Student: The target is a DUF7710 domain-containing protein from Acinetobacter.

Target sequence: MNSHNSIFIFKAENAALTSAVFSSFESMCDWIQKYYLSGMVIEYPLDVSSYDWAVENGYFARKSPIDSAPIFIASFVSAYQKQWHFKHGEILEEITEENQQ

Starting binder: SKEQRRLRRRIKRAMENLQSALDQQEERLAAIRAGEGGDEEVEAEIEEAVEAVTEEEGEEFSPETAIIIVFARIILHNIAEVVKLYVRLIALQ

The predicted pose of the binder on its target:
């Protein structure tokens, strides 16, 4: 997300909705660790949609009118957006394989 | 490796997004087939789908066909996102 400031959104394990937004990954991690939370964090660019961000950065190319349909835009996410999983305050991707079992 | 584990979890999430798109397509189609047109936002969504498909194809399609086509594009996009992540995972192995 280098062309825009990043924000981080937290969605608890098995929750339907997000419950926290932080402007730094470190602050999000501290908050998750403090309360031993489990869930996922996804990085979004600030003040630009995932769709527009992907188009701007060449991660997605519009090829037809359907690629601009409102439902397509509203539901758009990109594989280039970073995400992390946490379990009981710890980031799973940083834990060794023997500790993740 | 940490990157491999990160990619595997991202692939799992991308597969869930794909499943959500499939479920949403089924929901819209079921509503159209049952003749349910009471939700203003659902009706607007259908109208916008018809407009987009009409512009692309140069002719007007039924609401059901338009929804099938628009969601097929959404589904294909989500498949492509899964494939991009899988290719990155294979490259790390």
């Amino acid at each position: 997300m280098n062309s825009h400031n990043s924000i981080f959104i937290f969605k608890a394990e098995n929750a339907a909705l997000t419950s926290a937004v932080f402007s730094s990954f470190e602050s999000m991690c501290d908050w998750i660790q403090k309360y031993y939370l489990s869930g996922m964090v996804i990085e979004y660019p600030l003040d630009v949609s995932s769709y527009d961000w992907a188009v701007e950065n060449g991660y997605f190319a519009r090829k037809s009118p359907i690629d601009s349909a409102p439902i397509f835009i509203a539901s758009f996410v990109s594989a280039y957006q970073k995400q992390w999983h946490f379990k009981h305050g710890e980031i799973l991707e940083e834990i060794t394989e023997e500790n993740q079992q | 490796s940490k990157e491999q584990r990160r990619l595997r979890r991202r692939i799992k999430r991308a597969m869930e997004n794909l499943q959500s798109a499939l479920d949403q397509q089924e929901e819209r189609l079921a509503a159209i087939r049952a003749g349910e047109g009471g939700d203003e936002e659902v009706e607007a969504e259908i109208e916008e789908a018809v407009e987009a498909v009409t512009e692309e194809e140069g002719e007007e399609f039924s609401p059901e066909t338009a929804i099938i086509i628009v969601f097929a594009r959404i589904i294909l996009h989500n498949i492509a996102e899964v494939v991009k992540l899988y290719v990155r995972l294979i490259a790390l192995q």

All structures and binding changes here are computed predictions, not measurements. What does Arg73His do to the binder?

Tutor: It is predicted to leave binding about the same. Arg73, on helix 3, lies against the target's Ile66 and Phe72, hydrogen-bonds to Ser64 and forms a salt bridge with Asp67. Histidine loses the Ser64 bond but keeps the nonpolar contacts and hydrogen-bonds to Asp67, which may be enough to compensate. Arginine stays.

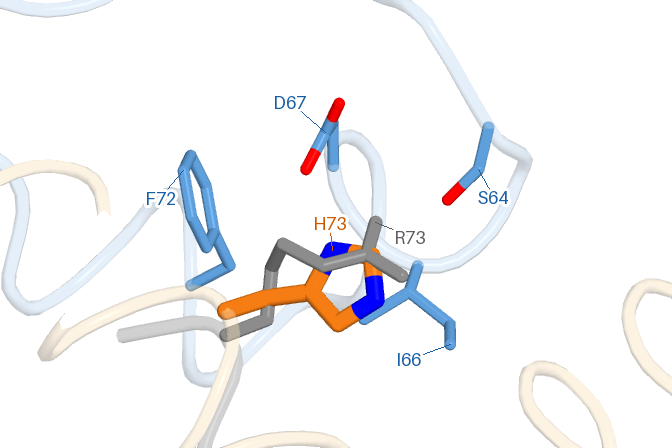
Arg73His beside the target's Ser64, Ile66, Asp67 and Phe72, with the old side chain gray, the new one orange and target residues blue. In every panel, a dashed line is a polar contact in that particular model; a bond that most other predictions lack is treated as absent in the text.

Student: What about Arg28Gln/Glu45Asp?

Tutor: This mutant is predicted to diminish binding and is dropped. Arg28 on helix 1 grazes the target's Ile71, while Glu45 on helix 2 rests against it. The mutant cannot be placed reliably on the target, so its contacts offer no explanation, and neither replacement can be singled out.

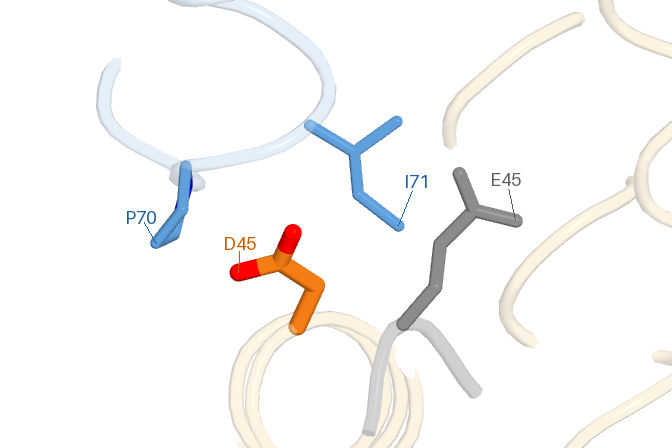
Glu45Asp with the target's Pro70 and Ile71.

Student: And Glu45Val alone?

Tutor: Predicted binding is essentially unchanged. The shorter valine hardly reaches the target's Ile71, suggesting that neither glutamate's charge nor its close contact there is essential. The starting binder remains the best design so far.

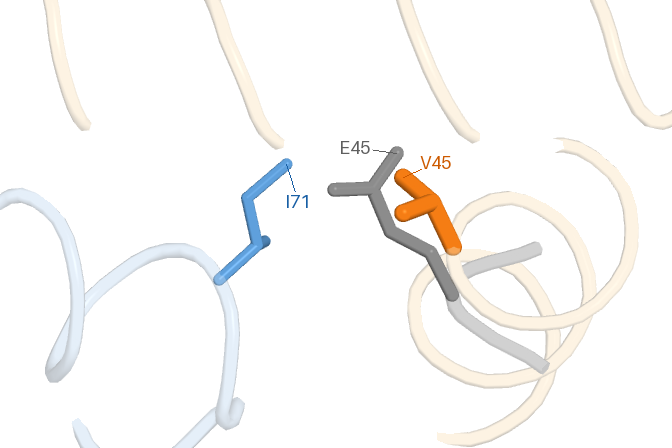
Glu45Val with the target's Ile71.

Student: How does Arg13Phe fare?

Tutor: It is predicted to boost binding greatly. Arg13, on helix 1, touches the target's Met40 and Gln83 but sits near the like charge of its Lys11. Phenylalanine removes that charge and extends the contact to Ile42 and Ala79. Elsewhere, the binder's Arg10 and Glu81 gain hydrogen bonds while parts of helix 3 lose contact, so the gain may reflect a shifted fit as well as the ring itself. This becomes the best design so far.

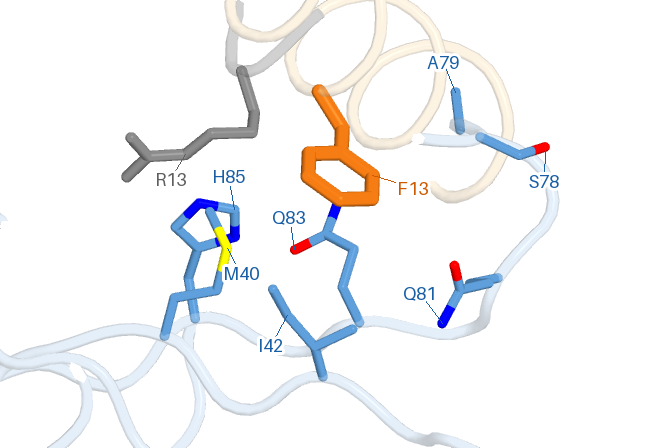
Arg13Phe among target residues including Met40, Ile42, Ala79 and Gln83.

Student: What happens with Arg9Phe/Glu56Ala?

Tutor: The pair is predicted to boost binding, and both are kept. On helix 1, position 9 trades a backbone hydrogen bond with the target's Gln83 for a ring lying against His85, Leu92 and Glu93. On helix 2, Ala56 gives up glutamate's hydrogen bonds to the target's Ser64 and Ile66 but still touches Pro65 and Ile66. The binder's Lys2 and Arg6 also gain salt bridges to the target's Glu94. Nonpolar side chains plausibly suit both spots, though their contributions cannot be separated.

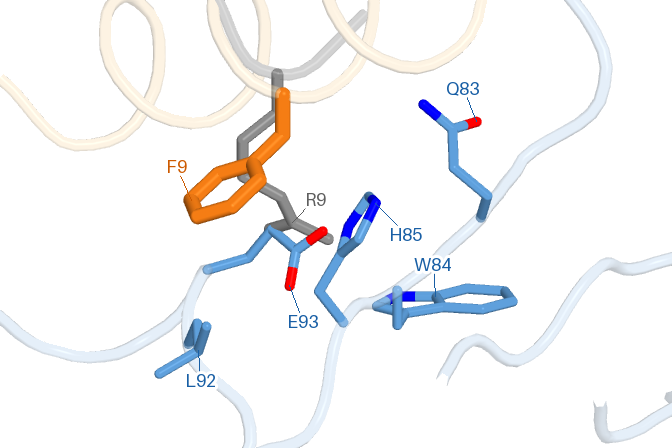
Arg9Phe near the target's Gln83, Trp84, His85, Leu92 and Glu93.

Student: What does Arg73Phe do?

Tutor: It is predicted to diminish binding sharply, so arginine stays. The ring still meets the target's Ser64, Ile66 and Phe72, but it presses against Asp67 with no way to replace the salt bridge. The distant salt bridges to the target's Glu94 disappear too. Since histidine was tolerated earlier, Asp67 probably needs a polar partner, though not necessarily a charged one.

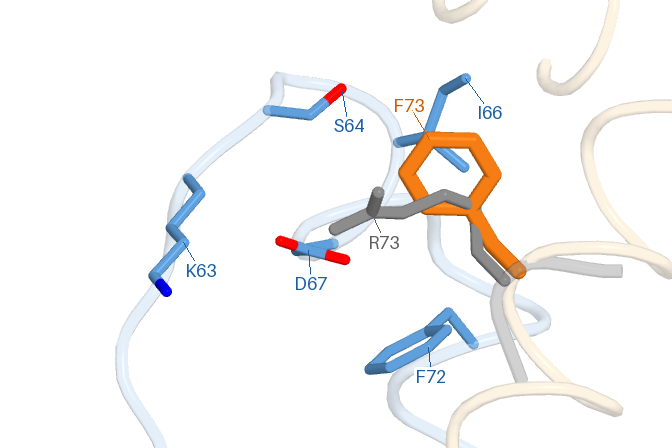
Arg73Phe with the target's Lys63, Ser64, Ile66, Asp67 and Phe72.

Student: And Asn78Met/Leu85Phe?

Tutor: Together they are predicted to diminish binding, and neither is kept. Both are on helix 3. Methionine only brushes the target's Ser75 and Val77, adding little over asparagine, while position 85 moves from the target's Tyr80 to Ala79. The binder's Arg10 and Phe13 lose touch with Ala79, so the larger ring may displace helix 1, but either replacement could be responsible.

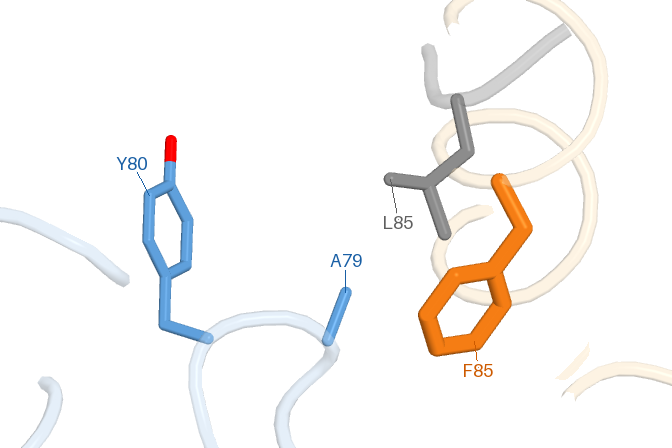
Leu85Phe beside the target's Ala79 and Tyr80.

Student: What comes of Ile74Leu?

Tutor: This replacement is predicted to boost binding and is carried forward. Isoleucine, on helix 3, contacts the target's Phe72, whereas leucine also reaches Ser75 and Phe76. The two are the same size, but leucine branches farther from the backbone, which seems to fit this aromatic patch better.

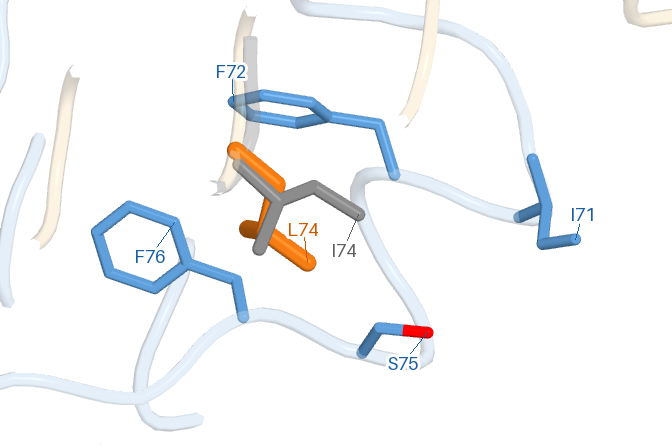
Ile74Leu with the target's Ile71, Phe72, Ser75 and Phe76.

Student: How about Phe13Arg/Arg28Tyr?

Tutor: Little change in binding is predicted, so the pair is set aside. Arg13 keeps contact with the target's Ile42, Ala79 and Gln83 but loses Met40. Tyr28 leans on the target's Ile71, as arginine does in the best design so far.

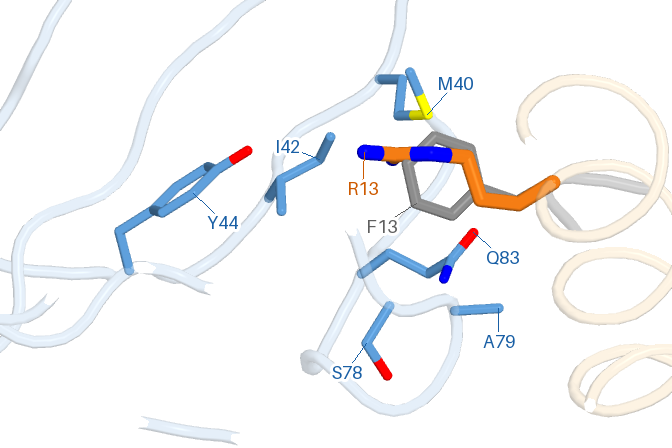
Phe13Arg among target residues including Met40, Ile42, Ala79 and Gln83.

Student: And Phe13Arg by itself?

Tutor: Again, predicted binding holds steady, and Phe13 stays. Arginine's long stem covers the target's Met40, Ala79 and Gln83, missing Ile42. The contacts do not fully explain why undoing a large gain costs so little. Perhaps the intervening replacements now hold the binder in place, making position 13 less decisive.

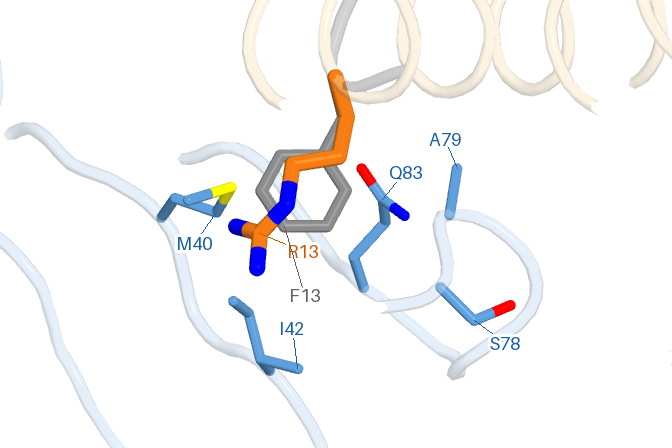
Phe13Arg with the target's Met40, Ile42, Ser78, Ala79 and Gln83.

Student: What does Arg28Tyr/Lys84Gln give?

Tutor: It is predicted to leave binding much as it is, and is not adopted. Tyr28 again preserves the contact with the target's Ile71. On helix 3, Lys84 only skims the target's Tyr80, while glutamine hydrogen-bonds to it. An exposed hydrogen bond competes with water, which may be why no benefit shows.

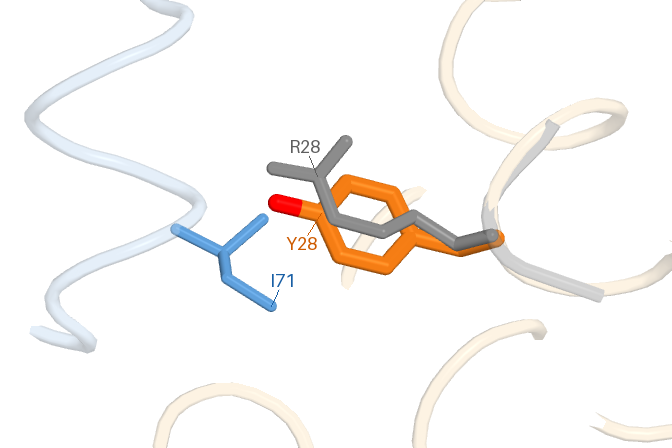
Arg28Tyr beside the target's Ile71.

Student: What about Leu74Phe?

Tutor: It is predicted to diminish binding severely, and leucine stays. Leu74 nestles against the target's Phe72, Ser75 and Phe76, but the mutant yields no trustworthy arrangement of the complex. A rigid, bulkier ring may simply not fit, though there are no reliable contacts to confirm that.

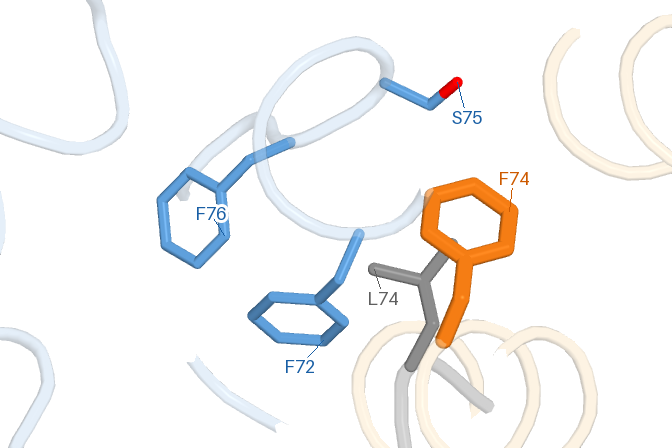
Leu74Phe with the target's Phe72, Ser75 and Phe76.

Student: And Glu45Tyr/Val53Ile?

Tutor: This mutant is predicted to diminish binding and is discarded. Both helix 2 positions grow but keep the same partners, with Tyr45 against the target's Ile71 and Ile53 against its Ile66. The contacts do not account for the loss or show which replacement causes it.

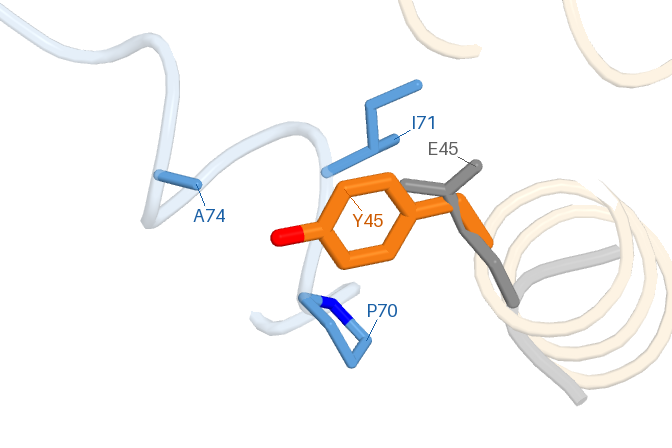
Glu45Tyr near the target's Pro70, Ile71 and Ala74.

Student: How does Asn78His/Arg88Glu turn out?

Tutor: It is predicted to boost binding and becomes the best design so far. On helix 3, Asn78 and Arg88 scarcely reach the target's Val77 and Tyr80, respectively. His78 now sits against Val77, and Glu88 both rests on Tyr80 and hydrogen-bonds to it. A carboxylate is a good acceptor for a tyrosine hydroxyl, but either firmer contact could supply the gain.

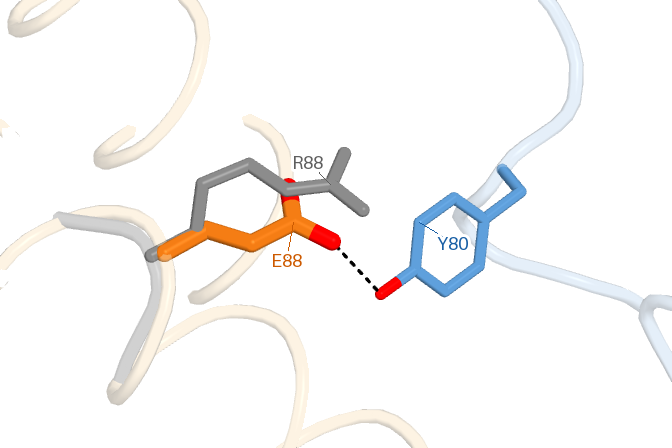
Arg88Glu beside the target's Tyr80.

Student: What is the effect of Glu48Arg?

Tutor: No appreciable change in binding is predicted. Either side chain lies along the target's Pro70 from helix 2. Proline is uncharged, so the carbon stem probably matters more than the charge at its tip. Glutamate stays.

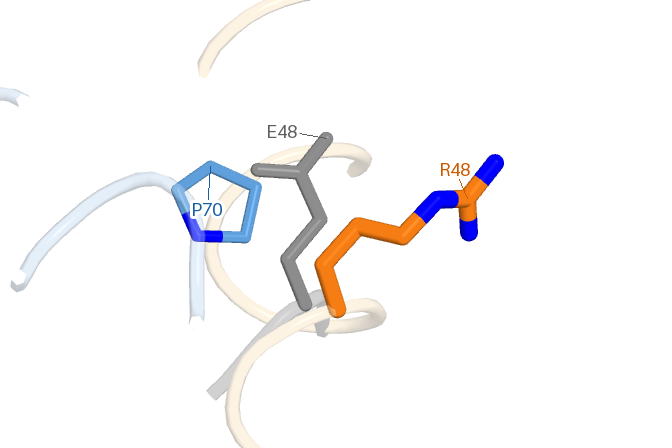
Glu48Arg beside the target's Pro70.

Student: And Phe13Leu?

Tutor: Predicted binding stays about level, and Phe13 is retained. Leucine keeps the target's Met40 and Ala79 but loses Ile42 and Gln83. As with arginine, partial coverage of this patch seems sufficient by this stage.

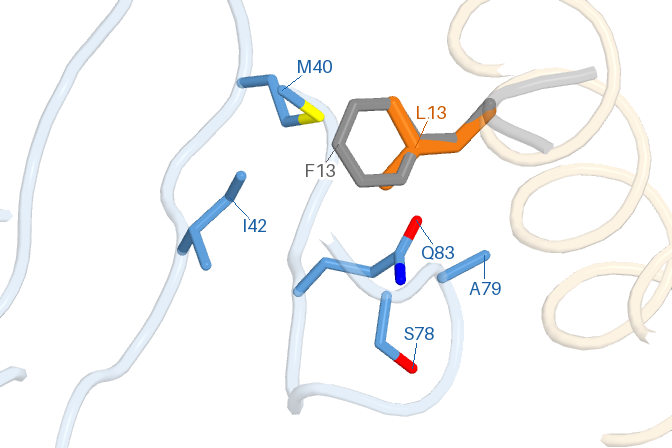
Phe13Leu with the target's Met40, Ile42, Ser78, Ala79 and Gln83.

Student: What does Glu55Thr do?

Tutor: It is predicted to make little difference to binding, so it is not kept. Threonine touches the target's Pro65 from helix 2, just as glutamate does, suggesting that this contact needs neither length nor charge.

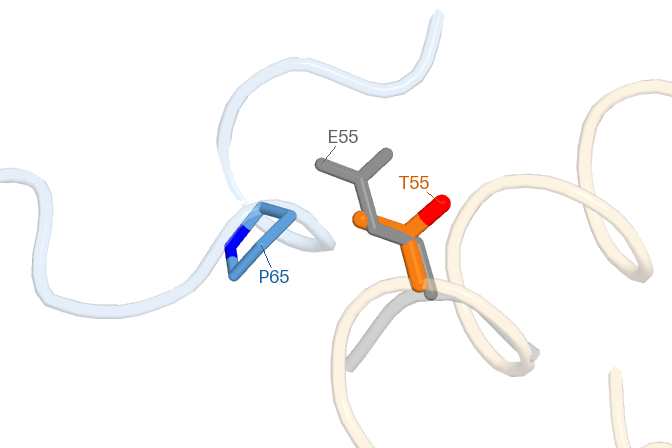
Glu55Thr beside the target's Pro65.

Student: How about Lys84Val?

Tutor: It is predicted to diminish binding, so lysine stays. Both side chains only graze the target's Tyr80, but in the mutant the binder's Glu88 loses its contact and hydrogen bond with that tyrosine. Valine branches next to the backbone and suits helices less well than lysine or the tolerated glutamine, so it may disturb its neighbor one turn along.

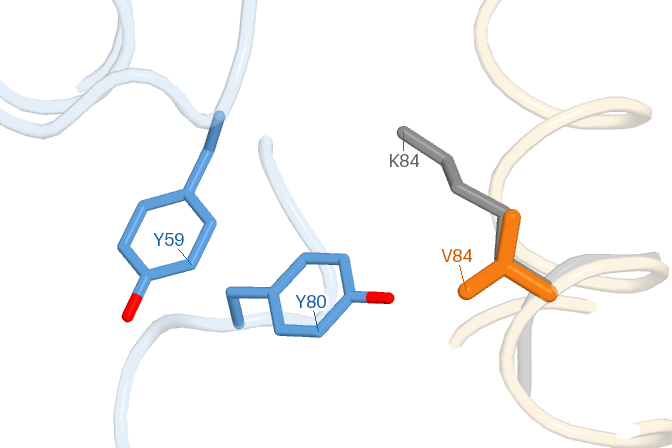
Lys84Val with the target's Tyr59 and Tyr80.

Student: Which design comes out best overall?

Tutor: The one carrying Arg9Phe/Arg13Phe/Glu56Ala/Ile74Leu/Asn78His/Arg88Glu. It is predicted to bind far better than the starting binder, and its interface is modelled with confidence.

Final binder: SKEQRRLRFRIKFAMENLQSALDQQEERLAAIRAGEGGDEEVEAEIEEAVEAVTEAEGEEFSPETAIIIVFARLILHHIAEVVKLYVELIALQ

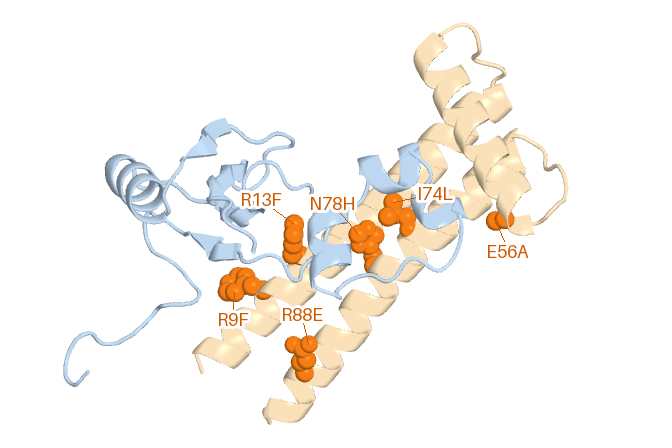
The whole final complex, with the target pale blue, the binder pale orange and side chains that differ from the start shown as orange spheres.

Student: So what does this target want from a binder?

Tutor: On helix 3, the predictions favor leucine at 74 against the target's Phe72, Ser75 and Phe76, and a polar partner at 73, such as arginine, for its Asp67. The binder's His77 and Glu81, never varied, hydrogen-bond to the target's Val77 to Ala79 stretch. His78 and Glu88 are favored as a pair, meeting the target's Val77 and Tyr80.

On helix 1, they favor Phe13 over the target's Met40 and Ile42, although leucine or arginine serves once the rest is improved. Phe9 against the target's His85 and Leu92 is favored together with Ala56 on helix 2, against its Pro65 and Ile66. Binder positions 28, 48 and 55 tolerate quite different side chains.

The predictions argue most strongly against phenylalanine at 73 or 74, and also against valine at 84 and the pairs Arg28Gln/Glu45Asp, Asn78Met/Leu85Phe and Glu45Tyr/Val53Ile. Overall, they favor nonpolar side chains that fit without crowding, with polar partners kept for the target's Asp67 and Tyr80.